# Design review: a nanobody against a phosphate ABC transporter substrate-binding protein

The target is a phosphate ABC transporter substrate-binding protein from an uncultured Pseudoteredinibacter species, or possibly one domain of it. The site is mainly a helical surface that mixes hydrophobic and polar side chains.

Target sequence: MFKKLSLIAATIAAFSSSACFADLAVITHPSASINASKAEVSALFLGKSKSLGGQKLTPIDQEEGSPSRDQFYQLLSNKNPSQLNAYWARIVFTGKGQPPKALMDDSEVKEFVASNTDSIAYIDSGEVDDSVKVIMTVK

Starting nanobody: EVQLVESGGGLVQTGGSLRLSCTASGSISRYLAMGWYRQVPGTQYELVAGILSPDDTFYEDSVKGRFTISRDNAKNTLYLQMNSLKPEDTGMYYCAGLGYNLKIDSWGQGTQVTVSS

Modelled complex:
């Protein structure tokens, strides 16, 4: 009798980049001027607030399975994927909110944020370019 | 698409008990969570109880201690044991399934519960 435990440890070969000091970047449109704490960013993505630094912002999430998503919620909210699902399940069932719109990966959320002045997202710091503004780096 | 069918409603006197069942046409393991809603005619739906796992359940305050939600994945069935029923528990009871996309994507037709004084 065999139990198959598939634990895939994704060993990410580190590609050297000039941004080796941070794992995640919280990004906005280049026109934004936002000053916020980690707690304020966490509250926005958990649906506990609708604004950041007095400015209404729409959080853009990544789909379940994205490494950046798991890292983001662990670092800013101390929630693993199961805890995050339980959090949102209760919110949705009680009619108290909905999770943020989710796009597939770093590339899609970066493209969306570059084109939408009232949005905020997170990506791997190595994926940052001139199309977006970094308001915070998280490690 | 999974169909949910409720049963077990009926007329009962105050203090009585009913057990609602919600049987699915497919596997309920597809749902992250399941729940029971109720509606009194002319009002909004309200959550009665929800379940993510045997150890992770939640209830509307007015039914805590009286109602127990459970699910049996082998039988593809969600249950609601309703004890110490009160007239204010009267309503149409609906079974709902929350997918892993965090959307309620399945609803039953409802079963009527009527609690007389």
């Amino acid at each position: 009798m065999f139990k198959k435990l598939s634990l895939i440890a994704a060993t990410i070969a580190a590609f050297s980049s000039s941004a080796c000091f941070a794992d995640l970047a919280v990004i906005t449109h280049p026109s934004a001027s936002i000053n916020a704490s980690k707690a304020e960013v966490s509250a926005l993505f958990l649906g506990k607030s609708k604004s950041l630094g007095g400015q209404k912002l729409t959080p853009i999430d990544q789909e379940e399975g994205s490494p950046s998503r798991d890292q983001f919620y662990q670092l800013l909210s101390n929630k693993n994927p199961s805890q995050l699902n339980a959090y949102w399940a209760r919110i949705v069932f009680t009619g108290k909110g909905q999770p943020p719109k989710a796009l597939m990966d770093d590339s899609e959320v970066k493209e969306f944020v570059a084109s939408n002045t009232d949005s905020i997202a997170y990506i791997d710091s190595g994926e940052v370019d001139d199309s977006v503004k970094v308001i915070m780096t998280v490690k | 698409e999974v169909q949910l069918v409720e049963s077990g409603g009926g007329l009962v006197q105050t203090g009585g008990s009913l057990r609602l069942s919600c049987t699915a046409s497919g596997s309920i393991s597809r749902y992250l969570a399941m729940g029971w809603y109720r509606q009194v005619p002319g009002t909004q739906y309200e959550l009665v109880a929800g379940i993510l796992s045997p150890d992770d359940t939640f209830y509307e305050d007015s039914v805590k201690g009286r109602f127990t939600i459970s699910r049996d994945n082998a039988k593809n069935t969600l249950y609601l044991q309703m004890n110490s029923l009160k007239p204010e528990d009267t309503g149409m009871y609906y079974c709902a399934g929350l997918g892993y996309n965090l959307k309620i994507d399945s609803w039953g037709q409802g079963t009527q519960v009527t609690v007389s004084s």

Numbering is sequential along each chain and follows no antibody scheme. In the starting design, which is the first running best, binder A33, Y37, L47, F58, L98 and I104 gather around target F93, while binder D56 forms a salt bridge with target R90. All structures and outcomes here are computed predictions, and none has been measured.

Step 1. T57D/L98M scores about level with the running best and is not kept. In CDR3, methionine covers target A89, V92 and F93 just as leucine does, which suggests that this patch accepts more than one hydrophobic shape. Binder position 57 only grazes target R90, even with a negative charge.

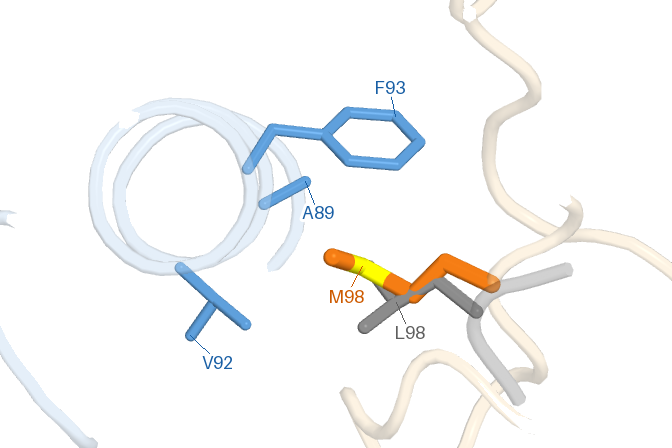
L98M beside target A89, V92 and F93, with the old side chain gray, the new one orange and target residues blue. Only one of the repeated predictions is pictured each time, with dashes for its possible hydrogen bonds; the text goes by what most predictions agree on, which may be fewer bonds.

Step 2. L32V/G35E scores far below the running best. Before the change, binder L32 rests on target N85 and binder G35 lies at the edge of target F93; afterwards, the nanobody cannot be placed reliably. A charged side chain crowding the F93 ring is a plausible cause, though the shorter valine may also matter.

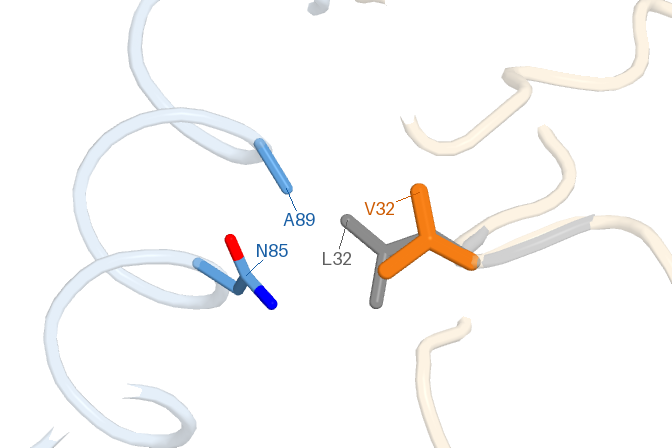
L32V overlaid on the earlier design's pose, with target N85 and A89.

Step 3. M34L/L102F is superior by the score and becomes the running best. In CDR3, F102 keeps leucine's contacts with target W88 and P99 and also reaches N85 and V92. Binder position 34 stays marginal to target F93. The broader aromatic surface is the likelier source of the gain, but neither mutation is tested alone.

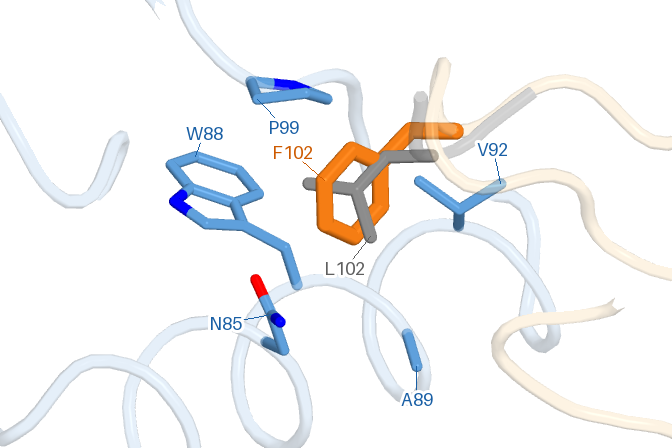
L102F among target N85, W88, A89, V92 and P99.

Step 4. T57Y/F58D scores below the running best. In CDR2, position 58 trades its packing against target R90 and F93 for a salt bridge to R90, and Y57 finds no lasting contact. Binder L52 picks up both target residues, but this and the new charge pair apparently do not make up for the lost ring.

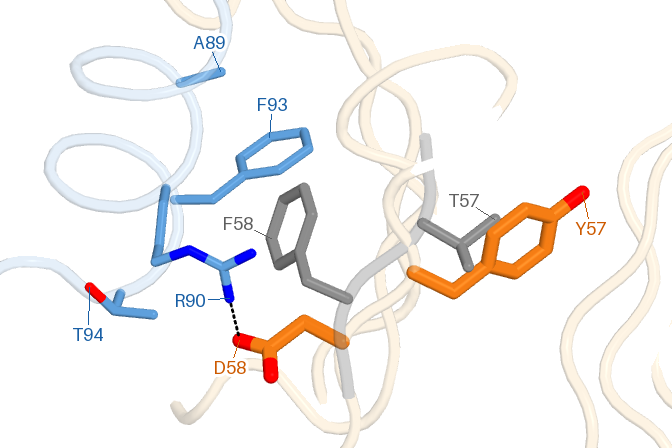
F58D and T57Y with target A89, R90, F93 and T94.

Step 5. G35V/L98N is far inferior by the score, and no dependable complex is predicted. Asparagine puts a polar amide where binder L98 covered the nonpolar target residues A89, V92 and F93, while valine adds bulk at a glycine close to F93. Either could disrupt the fit.

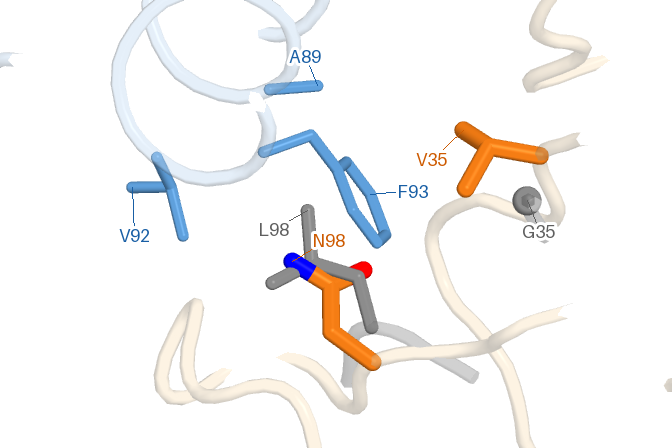
L98N and G35V with target A89, V92 and F93.

Step 6. A33L/L98I scores above the running best and is carried forward. In CDR1, alanine reached only target F93, whereas L33 spans A89, R90 and F93, probably filling spare room. Binder I98 keeps leucine's partners. Elsewhere, binder L32, F58 and Y100 gain target A89, T94 and N85 respectively, while binder L52 loses A89 and F102 loses V92. The credit belongs to the pair.

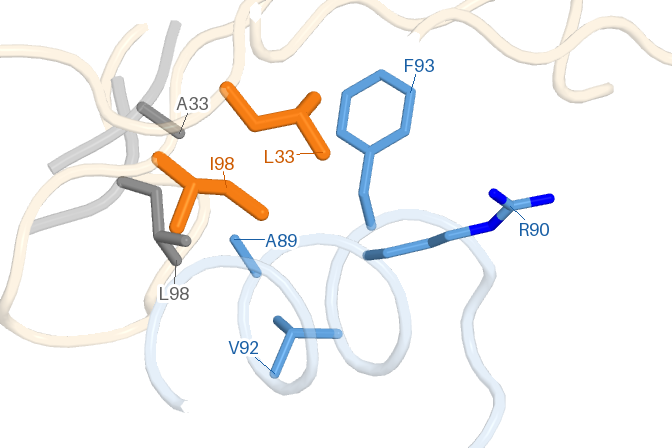
L98I and A33L beside target A89, R90, V92 and F93.

Step 7. With L33Y/D56N, the design falls far below the running best and has no reliable predicted arrangement. Binder D56 only brushes target R90 in the running best, whereas L33 lies against A89, R90 and F93. A tyrosine too large for that space is therefore the stronger suspect.

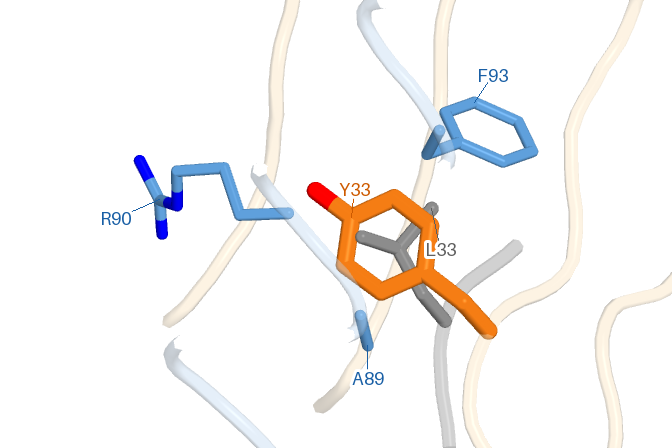
L33Y with target A89, R90 and F93.

Step 8. F58W/F102N is far inferior by the score, leaving the binding mode uncertain. Asparagine removes the ring that lay across target N85, W88, A89 and P99, and tryptophan enlarges the one against R90, F93 and T94. Lost packing, crowding or both could be responsible.

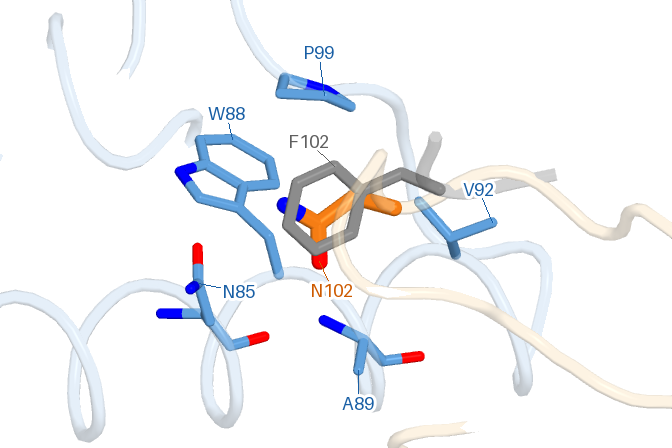
F102N with target N85, W88, A89, V92 and P99.

Step 9. L32I/L52I/Y100R is superior by the score and takes over as the running best. The isoleucines keep the leucines' partners, with I32 on target N85 and A89 and I52 on A86. Binder position 100 leaves target N85 to form a salt bridge with E64, in a target loop. That is the most visible change, but the isoleucines may also fit better.

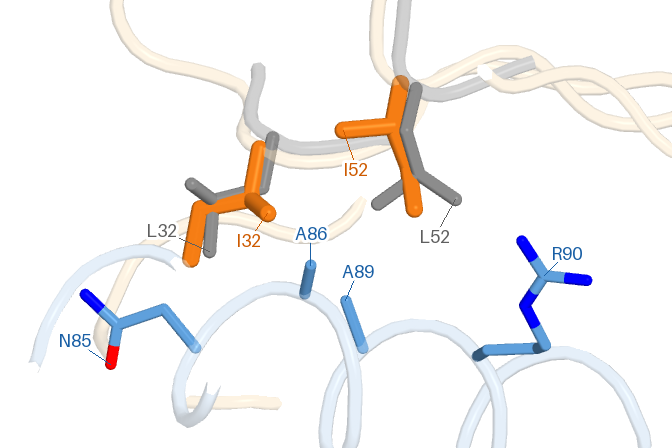
L32I and L52I beside target N85, A86, A89 and R90.

Step 10. I32S/F58V scores far below the running best. Serine hydrogen-bonds to target N85 but gives up the packing on N85 and A89, and valine holds target R90 without reaching F93 or T94. Binder L33 also loses R90, and I98 loses A89. The smaller side chains seem to loosen their neighbours too.

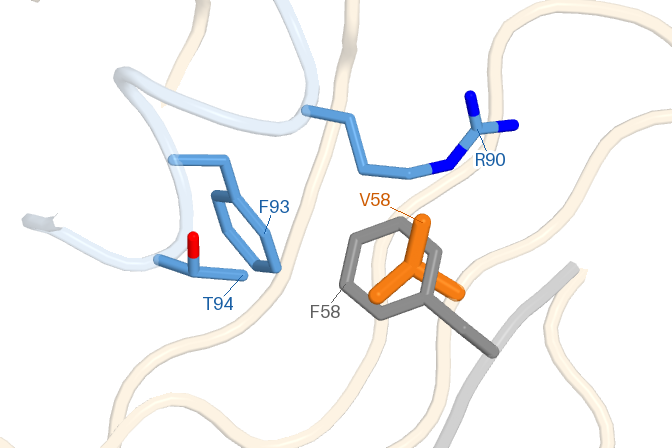
F58V with target R90, F93 and T94.

Step 11. D56N/R100Y is roughly even by the score, so the running best stands. The salt bridges to target R90 and E64 both disappear, as N56 merely skims target A86 and Y100 returns to N85. These charge pairs look dispensable, which hints that the isoleucines contribute to the gain in step 9.

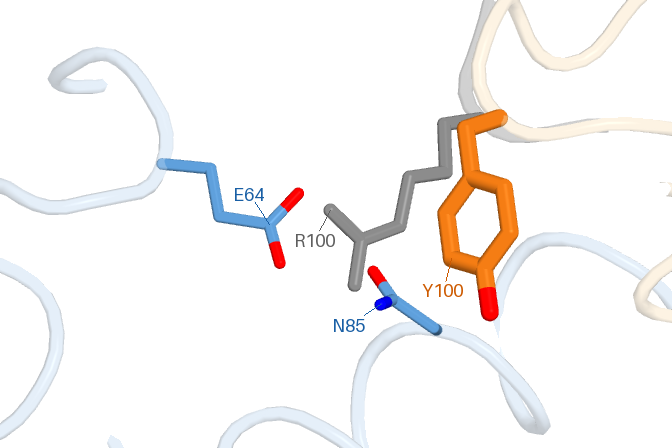
R100Y with target E64 and N85.

Step 12. I32D/L33I lands far below the running best. Aspartate loses the packing on target N85 and A89 and keeps only a glancing contact with N85. Binder I33 retains leucine's partners, and binder A96 and I104 move against target F93. The contacts point to the charge at position 32, although the altered branching at 33 cannot be excluded.

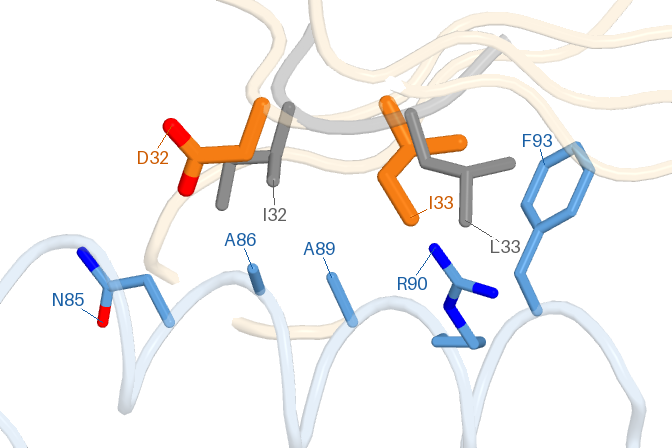
L33I and I32D with target N85, A86, A89, R90 and F93.

Step 13. L33Y/F102D is far inferior by the score and yields no trustworthy complex. Tyrosine again replaces the leucine on target A89, R90 and F93, while a small charged group replaces the ring beside target W88 and P99. The result echoes steps 7 and 8 without separating the two effects.

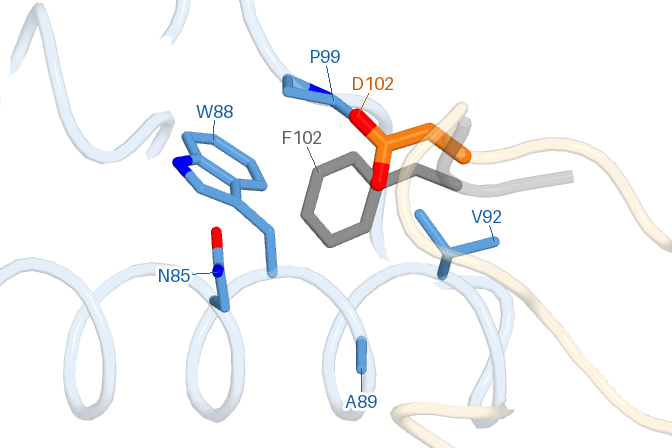
F102D overlaid on the earlier design's pose, with target N85, W88, A89, V92 and P99.

Step 14. G50N/I52N scores below the running best. Unlike glycine, N50 hydrogen-bonds to target R90 and sits against F93, and binder D56 gains a backbone hydrogen bond to R90. However, N52 loses isoleucine's packing on target A86, and binder F58 comes away from F93 and T94. The new polar contacts appear to be worth less than the packing lost.

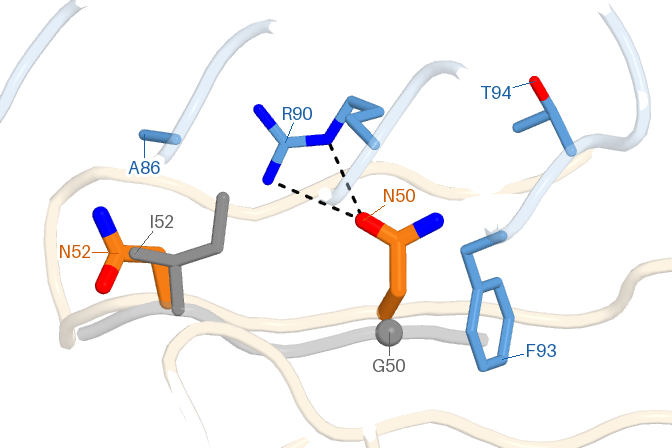
G50N and I52N with target A86, R90, F93 and T94.

Step 15. By the score, I32R/F58L is far inferior to the running best. R32 leaves target N85 and A89 to pair with E64, and binder R100 loses that salt bridge. L58 keeps target R90 and F93 but misses T94. Binder I52 gains R90, yet L33 loses it and I98 loses A89, suggesting the same loosening as in step 10.

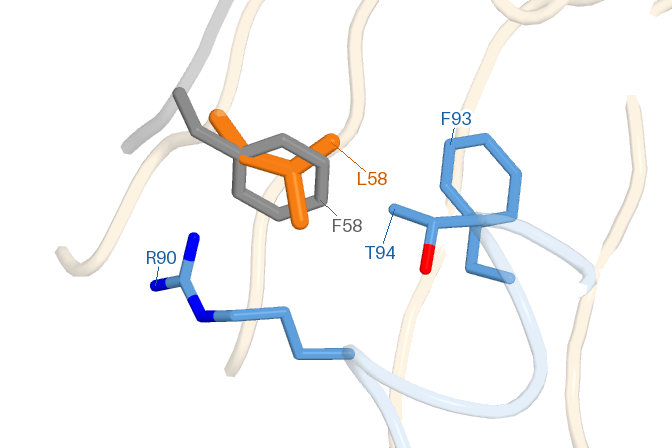
F58L beside target R90, F93 and T94.

Step 16. L33F/I98L scores far below the running best. F33 loses target R90, and L98 misses V92. Binder I32 comes off target N85 and A89, and F58 off F93, although binder A96 and I104 now meet that ring. Since leucine served at position 98 earlier, an aromatic group at 33 displacing its neighbours is the likelier explanation.

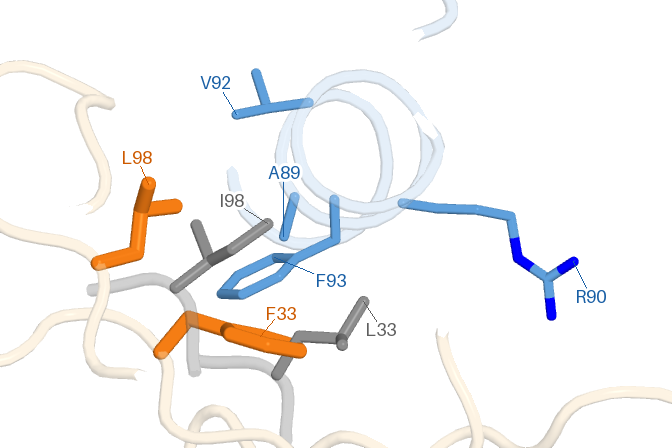
I98L and L33F with target A89, R90, V92 and F93.

The best design overall comes from step 9 and carries L32I/A33L/M34L/L52I/L98I/Y100R/L102F. It scores far above the start, and its interface is predicted with confidence.

Final nanobody: EVQLVESGGGLVQTGGSLRLSCTASGSISRYILLGWYRQVPGTQYELVAGIISPDDTFYEDSVKGRFTISRDNAKNTLYLQMNSLKPEDTGMYYCAGIGRNFKIDSWGQGTQVTVSS

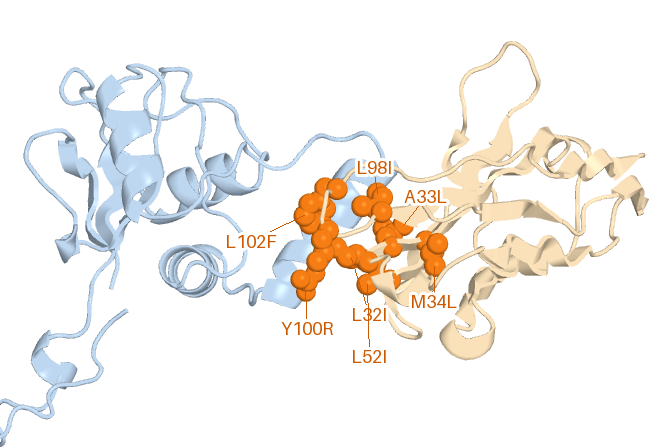
The final complex, with the target pale blue, the binder pale orange and side chains that differ from the start as orange spheres.

The predictions favor a close hydrophobic fit around target F93 and A89. On the binder, that means leucine at 33, phenylalanine at 58 and a nonpolar chain such as isoleucine at 98. Framework Y37 and L47, which are never varied, complete the enclosure, with Y37 hydrogen-bonding to the F93 backbone. Further along the helix, the favored residues are isoleucine at 32 against target N85 and A89, isoleucine at 52 against A86, and phenylalanine at 102 against W88 and P99. The salt bridges from binder D56 and R100 appear optional.

Because every step combines mutations, the cautions for single positions are inferences. The predictions disfavor aromatic rings at binder position 33, replacements for F58 or G35, and polar or charged side chains at 32, 52, 98 and 102. Above all, they favor keeping the packing on this helix over trading it for a hydrogen bond or salt bridge.